Designing a minibinder against a bacterial nuclear transport factor 2 family protein

The target is a bacterial nuclear transport factor 2 family protein: MALKEVDDQTADPKSAAIADLMQRYFDAIYDGDVAALREIFHPENRLAGMRGDEERYSSLQQFLDRVERRPNQDAYDYKLLSIDRSGRAGVAKISYRYHGVDFVDYMAVLELDGIWRIVAKSFDGYYVDEND

The starting design is a minibinder of 64 residues: SERERYEKLYEENKKRKEIAEELIAKLIEEKADSPESKELFVKLAIMRVNAYTDMKALKKLIEQ

A model of the two together, with the target as the first chain:
């Protein structure tokens, strides 16, 4: 029973690991670092959400192709808003601007074999109003 | 000046990050496991990351 005894008796290091994962995401997306993003996301990840009034759905590879194709032009301005975790599963909420759109993302995360990855992303994006 | 304002905000976030790291370390050392302690731990982890991202954003503005 030694392996089970050490898993659940300490302060919440798993939530810190989720926060660290989001920090790595912010740096990777800012830098256009496709290799880092591939490590951060689970291969079966799906992206789904709204961009203005348009529904958008993509695979991880479609997302990575867009990142590689369009270098980031936005300022580094990322926020981690919340983390909700139960055991090996959780959701992190983040906000940022990406290519003229203000996004709020809900990042579903999962710990597999001690490694936290993003397994799904849902998002709502609003075009920046330059007249405000 | 605007540069002076950015430098002040940078130092404020550096202090915020350090405080969050210190309090996280104390929670770990004390093996705090109450619901209130776990909630505080999550808030501190968020504060640490946001202080880091704000420092990085401000450094880029200062260095322009």
């Amino acid at each position: 029973m030694a392996l089970k005894e050490v898993d659940d008796q300490t302060a919440d290091p798993k939530s810190a690991a989720i926060a660290d994962l989001m920090q790595r995401y912010f740096d990777a997306i800012y830098d256009g670092d496709v290799a880092a993003l591939r490590e951060i996301f689970h291969p079966e990840n799906r992206l789904a959400g709204m961009r203005g009034d348009e529904e958008r759905y993509s695979s991880l590879q479609q997302f990575l192709d867009r990142v590689e194709r369009r270098p980031n032009q936005d300022a580094y301005d990322y926020k981690l808003l919340s983390i909700d975790r139960s055991g090996r599963a959780g959701v992190a909420k983040i906000s940022y601007r990406y290519h003229g759109v203000d996004f709020v993302d809900y990042m579903a995360v999962l710990e597999l074999d001690g490694i936290w990855r993003i397994v799904a992303k849902s998002f709502d994006g609003y075009y920046v109003d330059e007249n405000d | 000046s605007e540069r002076e304002r950015y430098e002040k905000l940078y130092e404020e976030n550096k202090k915020r990050k350090e405080i969050a790291e210190e309090l996280i370390a104390k929670l770990i050392e004390e093996k705090a496991d109450s619901p209130e302690s776990k909630e505080l731990f999550v808030k501190l982890a968020i504060m640490r990351v946001n202080a880091y991202t704000d420092m990085k954003a401000l450094k880029k503005l200062i260095e322009q």

However plausible they look, the structures and binding effects described here are computed predictions, not measurements.

Round 1. The binder mutations V49A and N50M are predicted to be severely damaging, so the starting design remains the baseline. In its second helix, V49 rests against target A19, Q23, F26 and L80, while N50 lies against target K79 and L80 and hydrogen-bonds to the L80 backbone. The variant has no reliable bound position. Alanine probably underfills the largely hydrophobic patch, and methionine lacks asparagine's hydrogen-bonding amide, but either change could be responsible.

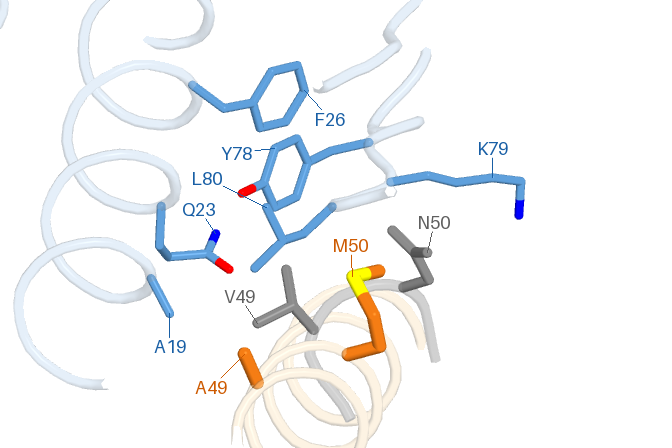
Binder V49A and N50M near target A19, Q23, F26, K79 and L80, with old side chains in gray, new ones in orange and target residues in blue. In every panel, a dashed line is a polar contact in that particular model; the text goes by what most predictions agree on, which may be fewer bonds.

Round 2. With K38N, V49M, N50H and Y52H, the binder underperforms badly in silico, and the set is dropped. Besides altering positions 49 and 50, it replaces K38, which only grazes target D12, and Y52, which leans on target Q23 and hydrogen-bonds to target D27. No convincing complex emerges. Disturbing several neighboring interface residues at once may be more than the helix can accommodate.

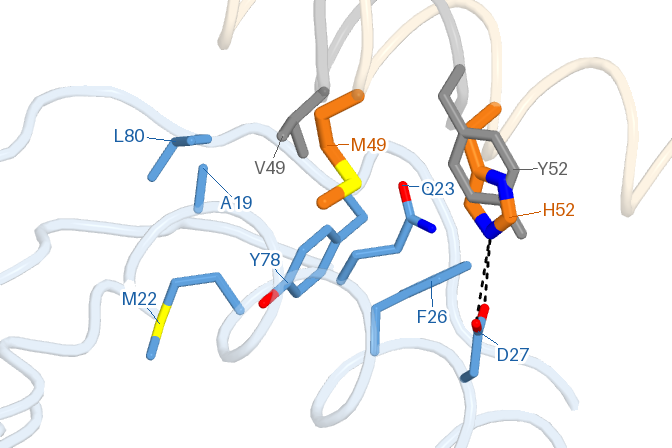
Binder V49M and Y52H with target A19, Q23, F26, D27 and L80.

Round 3. The pair A32G and V42I is predicted to be tolerated, with no real gain, so the baseline stands. In the binder's loop, glycine gives up alanine's faint contact with target A11. On the second helix, isoleucine settles against target S15, where valine only brushes D12, S15 and I83. Both positions seem peripheral enough for small changes to matter little.

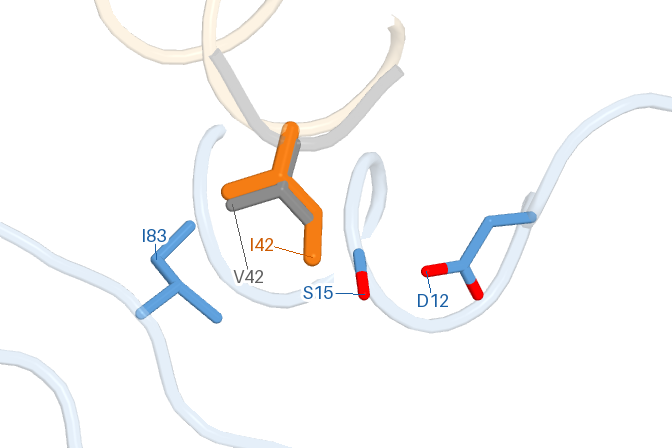
Binder V42I beside target D12, S15 and I83.

Round 4. Combining A32Y, K38L, V42A and A45V gives a poorer predicted binder, which is not kept. Binder Y32 and L38 merely skim the target loop spanning T10 to D12, and A42 makes no lasting contact. Binder V45 keeps alanine's contact with target A16 and adds A19, but binder V49 loses touch with target Q23. The extra reach at position 45 may be outweighed by the other changes, though their effects cannot be separated.

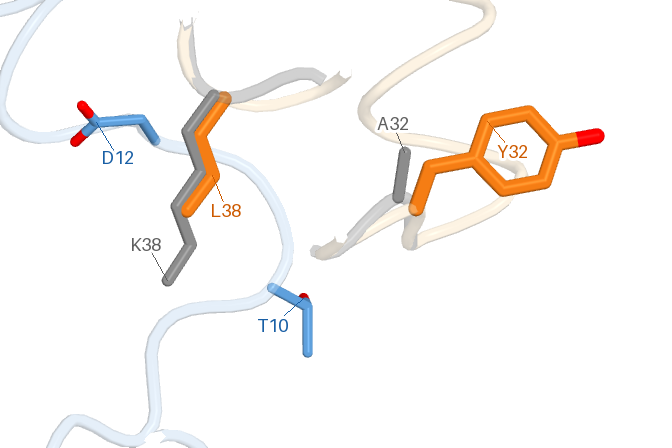
Binder K38L and A32Y near target T10 and D12.

Round 5. Together, V42F and N50V are expected to reduce affinity sharply, and neither is retained. The variant cannot be placed on the target with confidence. Valine at binder position 50 has no side-chain group to hydrogen-bond with the backbone of target L80, and a phenyl ring at position 42 may be too bulky for the space beside target D12, S15 and I83.

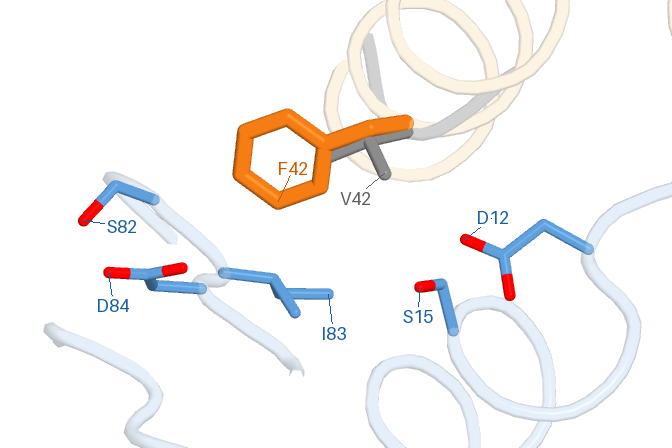
Binder V42F, overlaid on the baseline's pose, with target D12, S15, S82, I83 and D84.

Round 6. A binder carrying N50W and K56R underperforms in silico and is set aside. Its R56 keeps lysine's salt bridge to target D27 and contact with Y76, and adds a bridge to D31. Its W50 still hydrogen-bonds to the target L80 backbone but loses asparagine's close fit against K79 and L80. Binder V49 also parts from target Q23, and binder T53 loses its hydrogen bond to the target Y78 backbone. The large indole may unsettle the helix more than an added salt bridge can repay.

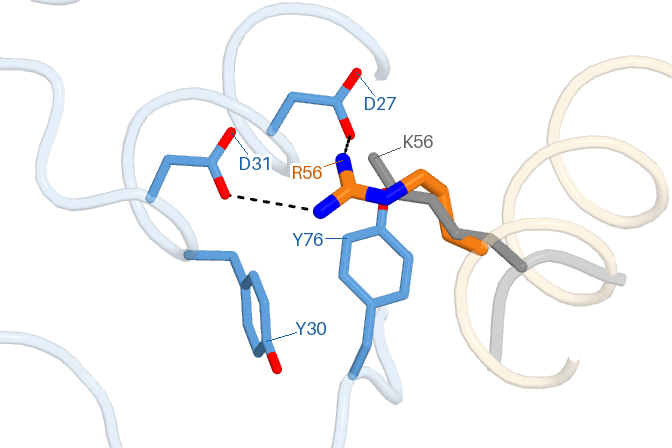
Binder K56R among target D27, Y30, D31 and Y76.

Round 7. The pair A45L and K60Q is expected to enhance affinity greatly, and it becomes the baseline. Binder A45 touches only target A16, whereas leucine also reaches S15. Farther along the helix, K60 lies against target Y30 and Y76, and its glutamine replacement hydrogen-bonds to Y30 and the Y76 backbone. Fuller packing, new polar bonds or both could explain the gain. Binder V49 loses target Q23 here too, so that loss alone is unlikely to explain rounds 4 and 6.

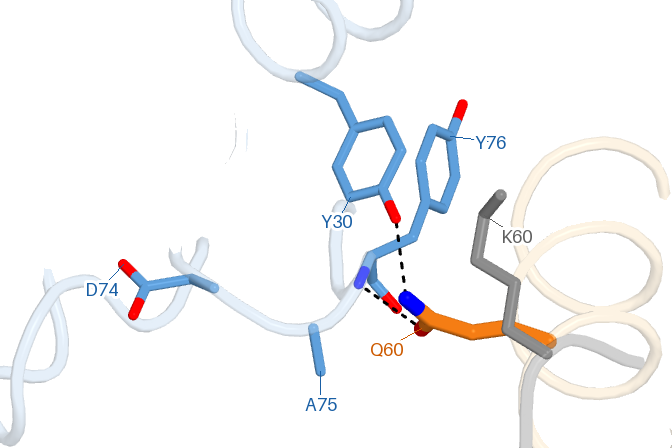
Binder K60Q with target Y30, D74, A75 and Y76.

Round 8. Adding D33S and F41Y is predicted to be advantageous, and both are carried forward. In the binder's loop, D33 has no stable partner, while serine lightly touches target T10. Binder F41 rests on target D12 in the baseline, and tyrosine covers A11 as well. The pair appears to fit this target loop more closely, and removing a negative charge near an acidic stretch of the target may also help.

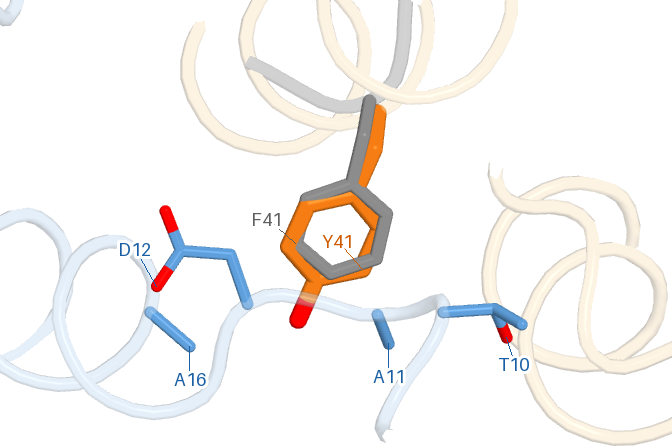
Binder F41Y beside target T10, A11, D12 and A16.

Round 9. The mutations E2L and K38Q leave predicted binding about the same and are not adopted. Position 2, in the binder's first helix, does not engage the target with either side chain. Binder position 38 trades a glancing contact with target T10 for equally light ones with A11 and D12, which fits the neutral result.

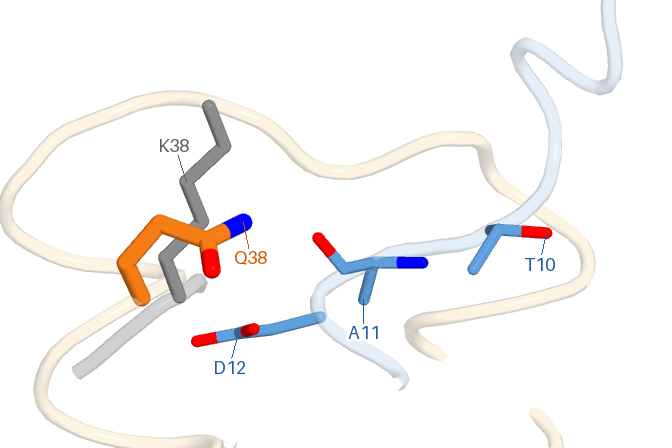
Binder K38Q near target T10, A11 and D12.

Round 10. With L45F, Y52R, D54K and Q60F, the binder outperforms the baseline in silico and replaces it. Binder F45 adds target T10 to leucine's contacts with S15 and A16. Binder R52 stays against target Q23 and turns tyrosine's hydrogen bond with D27 into a salt bridge. In exchange, binder K54 gives up aspartate's salt bridge to target K79 and only grazes Y76 and D77, while binder F60 swaps glutamine's hydrogen bonds for packing against target Y30. The whole binder also shifts: its I28 moves from target A11 to Q9 and T10, its K38 settles on target A11, its Y41 leaves target D12, and its T53 loses the hydrogen bond to target Y78. Aromatic packing and charge pairing plausibly contribute, but the gain belongs to the set.

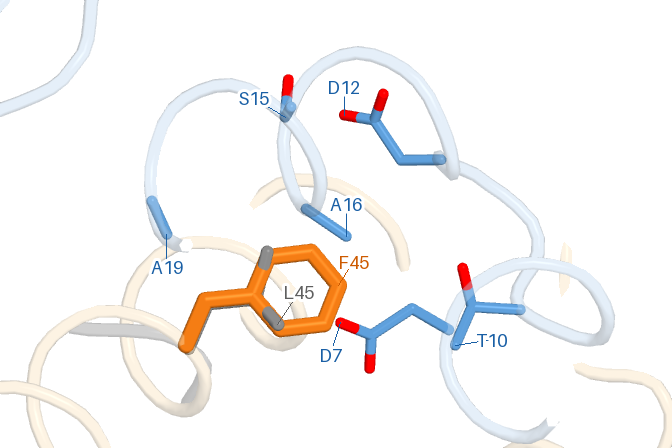
Binder L45F with target D7, T10, D12, S15, A16 and A19.

Round 11. Introducing K38D and R48K yields a far poorer predicted binder, and both are discarded. Binder R48, which pairs with target D20 in the starting design, by now lies against target L3 and forms a salt bridge with D7. Lysine holds neither contact despite having the same charge, which suggests that arginine's reach and broad guanidinium group matter. Binder D38 also loses lysine's contact with target A11 and may be repelled by nearby D12. The loosening spreads, as binder I28 lets go of target V6 and Q9, and binder F45 of target T10.

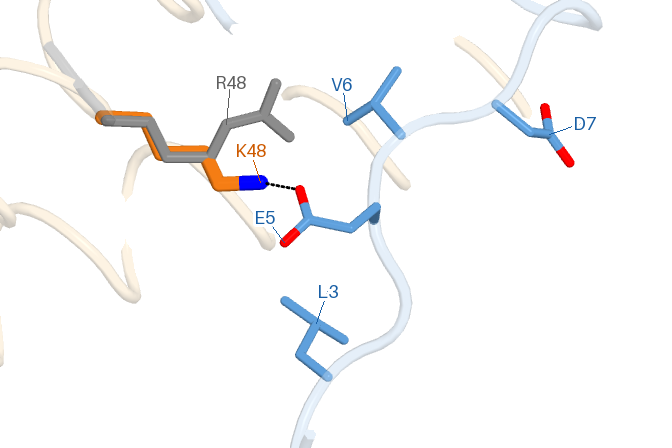
Binder R48K near target L3, E5, V6 and D7.

Round 12. The combination of K38R and F60Y is predicted to be neutral, leaving the baseline in place. Binder R38 stays against target A11 and adds a hydrogen bond to its backbone. Binder T53 gains a hydrogen bond to target Q23, and binder K54 a salt bridge to target D77. However, binder Y60 has only a faint contact with target Y30, where phenylalanine sits snugly. These changes may cancel, though the contacts alone do not explain why the new bonds bring no gain.

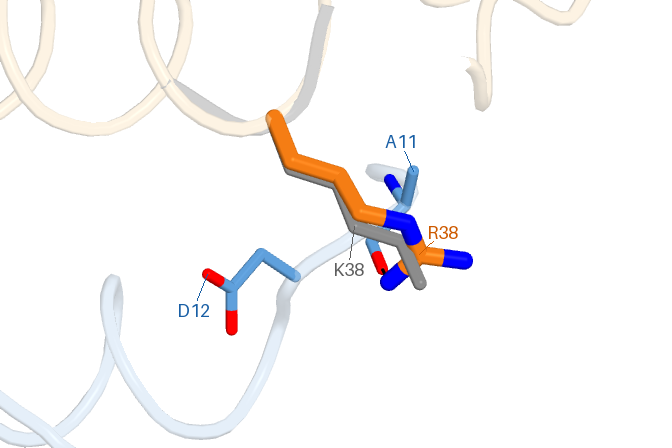
Binder K38R beside target A11 and D12.

Round 13. Making I46E and K56E is predicted to be highly damaging, so the baseline is unchanged. Binder I46 normally rests on L80 and S82 in a target strand, and binder K56 forms salt bridges with target D27 and D31. The variant finds no dependable binding arrangement. Glutamate probably suits neither site, since it puts a charge against a leucine at one and faces like charges at the other.

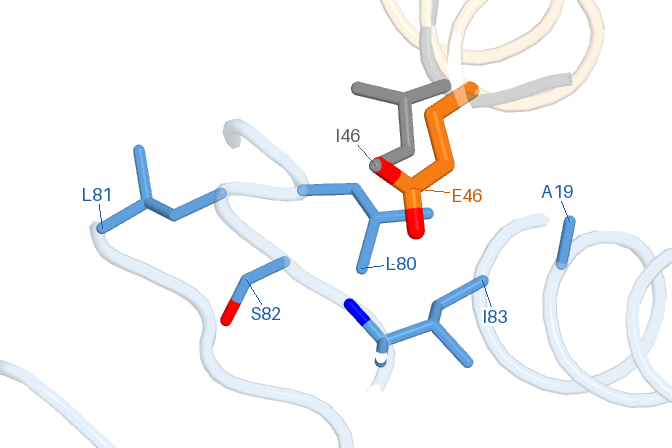
Binder I46E, overlaid on the baseline's pose, with target A19, L80, L81, S82 and I83.

Round 14. The set S33P, K38N, I46F and L61V is expected to reduce affinity steeply and is not taken up. In the baseline, binder S33 brushes target A11, binder K38 presses against it, and binder L61 has no lasting target contact. The variant's placement is too uncertain to show new contacts. Phenylalanine may be the wrong shape for isoleucine's space beside target L80 and S82, though proline could also distort the binder's loop.

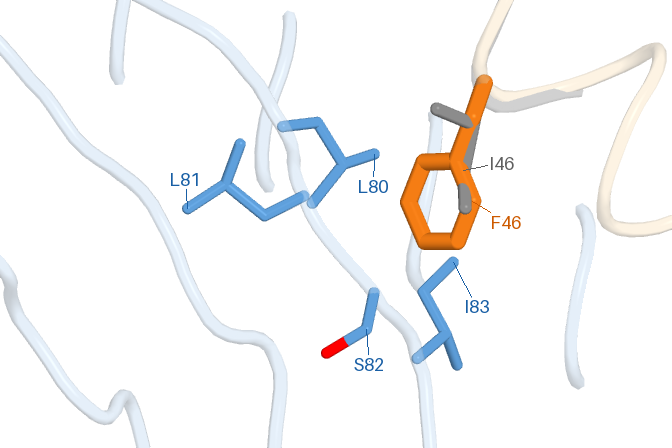
Binder I46F, overlaid on the baseline's pose, with target L80, L81, S82 and I83.

Round 15. A variant with I28E, A32S, Y41F and R52Y underperforms by a wide margin in silico and is dropped. Binder I28 lies against target V6, Q9 and T10, whereas glutamate meets only A11. Binder S32 loses a faint contact with target A11, F41 lacks tyrosine's contact with target T10, and Y52 returns to a hydrogen bond with target D27 in place of the salt bridge. Binder K38, F45 and R48 also lose their packing against target A11, T10 and L3, respectively. Since F41 and Y52 both appear in earlier baselines, I28E is a reasonable suspect, but it is not tested alone.

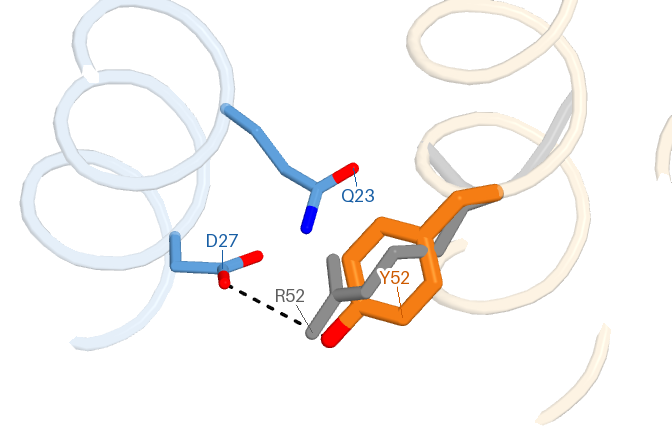
Binder R52Y with target Q23 and D27.

Round 16. Applying S33P, Y41D, V49Y and T53G produces a much poorer predicted binder, and the baseline holds. No trustworthy complex is obtained, so only the old contacts offer clues. Aspartate removes the binder ring that covers target T10 and A11, and proline alters the binder loop near A11. Tyrosine may overfill valine's place among target A19, Q23, F26 and L80. Glycine removes the side chain that meets target F26 and Y78, and it also tends to weaken helices.

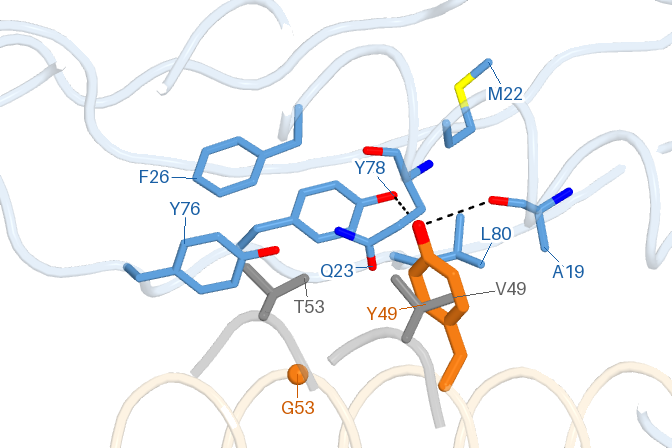
Binder V49Y and T53G among target A19, Q23, F26, Y78 and L80.

The best design is the one from round 10, a far better predicted binder than the start, with a confidently modelled interface. It carries D33S, F41Y, A45F, Y52R, D54K and K60F, accumulated over rounds 7, 8 and 10.

Its sequence is: SERERYEKLYEENKKRKEIAEELIAKLIEEKASSPESKELYVKLFIMRVNARTKMKALKFLIEQ

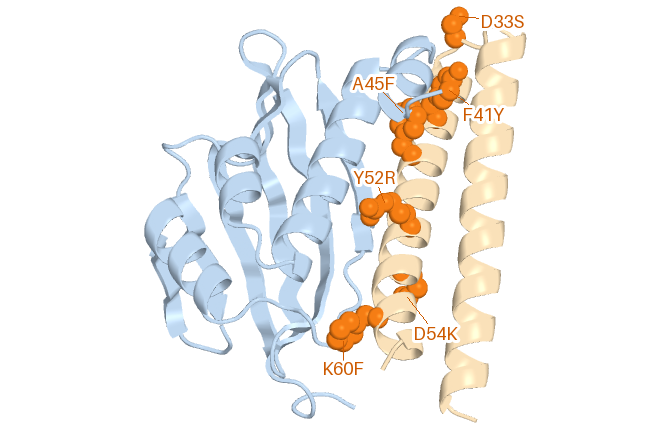
The final complex, with the target in pale blue, the binder in pale orange and side chains that differ from the start as orange spheres.

For this target, the predictions favor a binder whose second helix carries a closely fitted center. Binder I46 meets target L80 and S82, V49 sits among target A19, Q23, F26 and L80, N50 hydrogen-bonds to the target L80 backbone, and T53 meets target F26 and Y78. Every variant that changes one of these positions fares worse, although always with other mutations present. Compact branched side chains at 46, 49 and 53 and a small amide at 50 are therefore the safest choices.

Around that center, the predictions favor a large hydrophobic residue at binder position 45 against target S15 and A16. The target's N-terminal region is held by binder I28, Y41 and R48, with lysine or arginine at 38. Positive side chains at binder positions 52 and 56 complement target D27 and, for 56, D31. At position 60, both glutamine and phenylalanine engage target Y30 in improved designs. The changes to avoid, all inferred from combined mutations, are acidic residues at binder positions 28, 38, 41, 46 and 56, lysine in place of R48, and side chains that overfill or hollow out the center.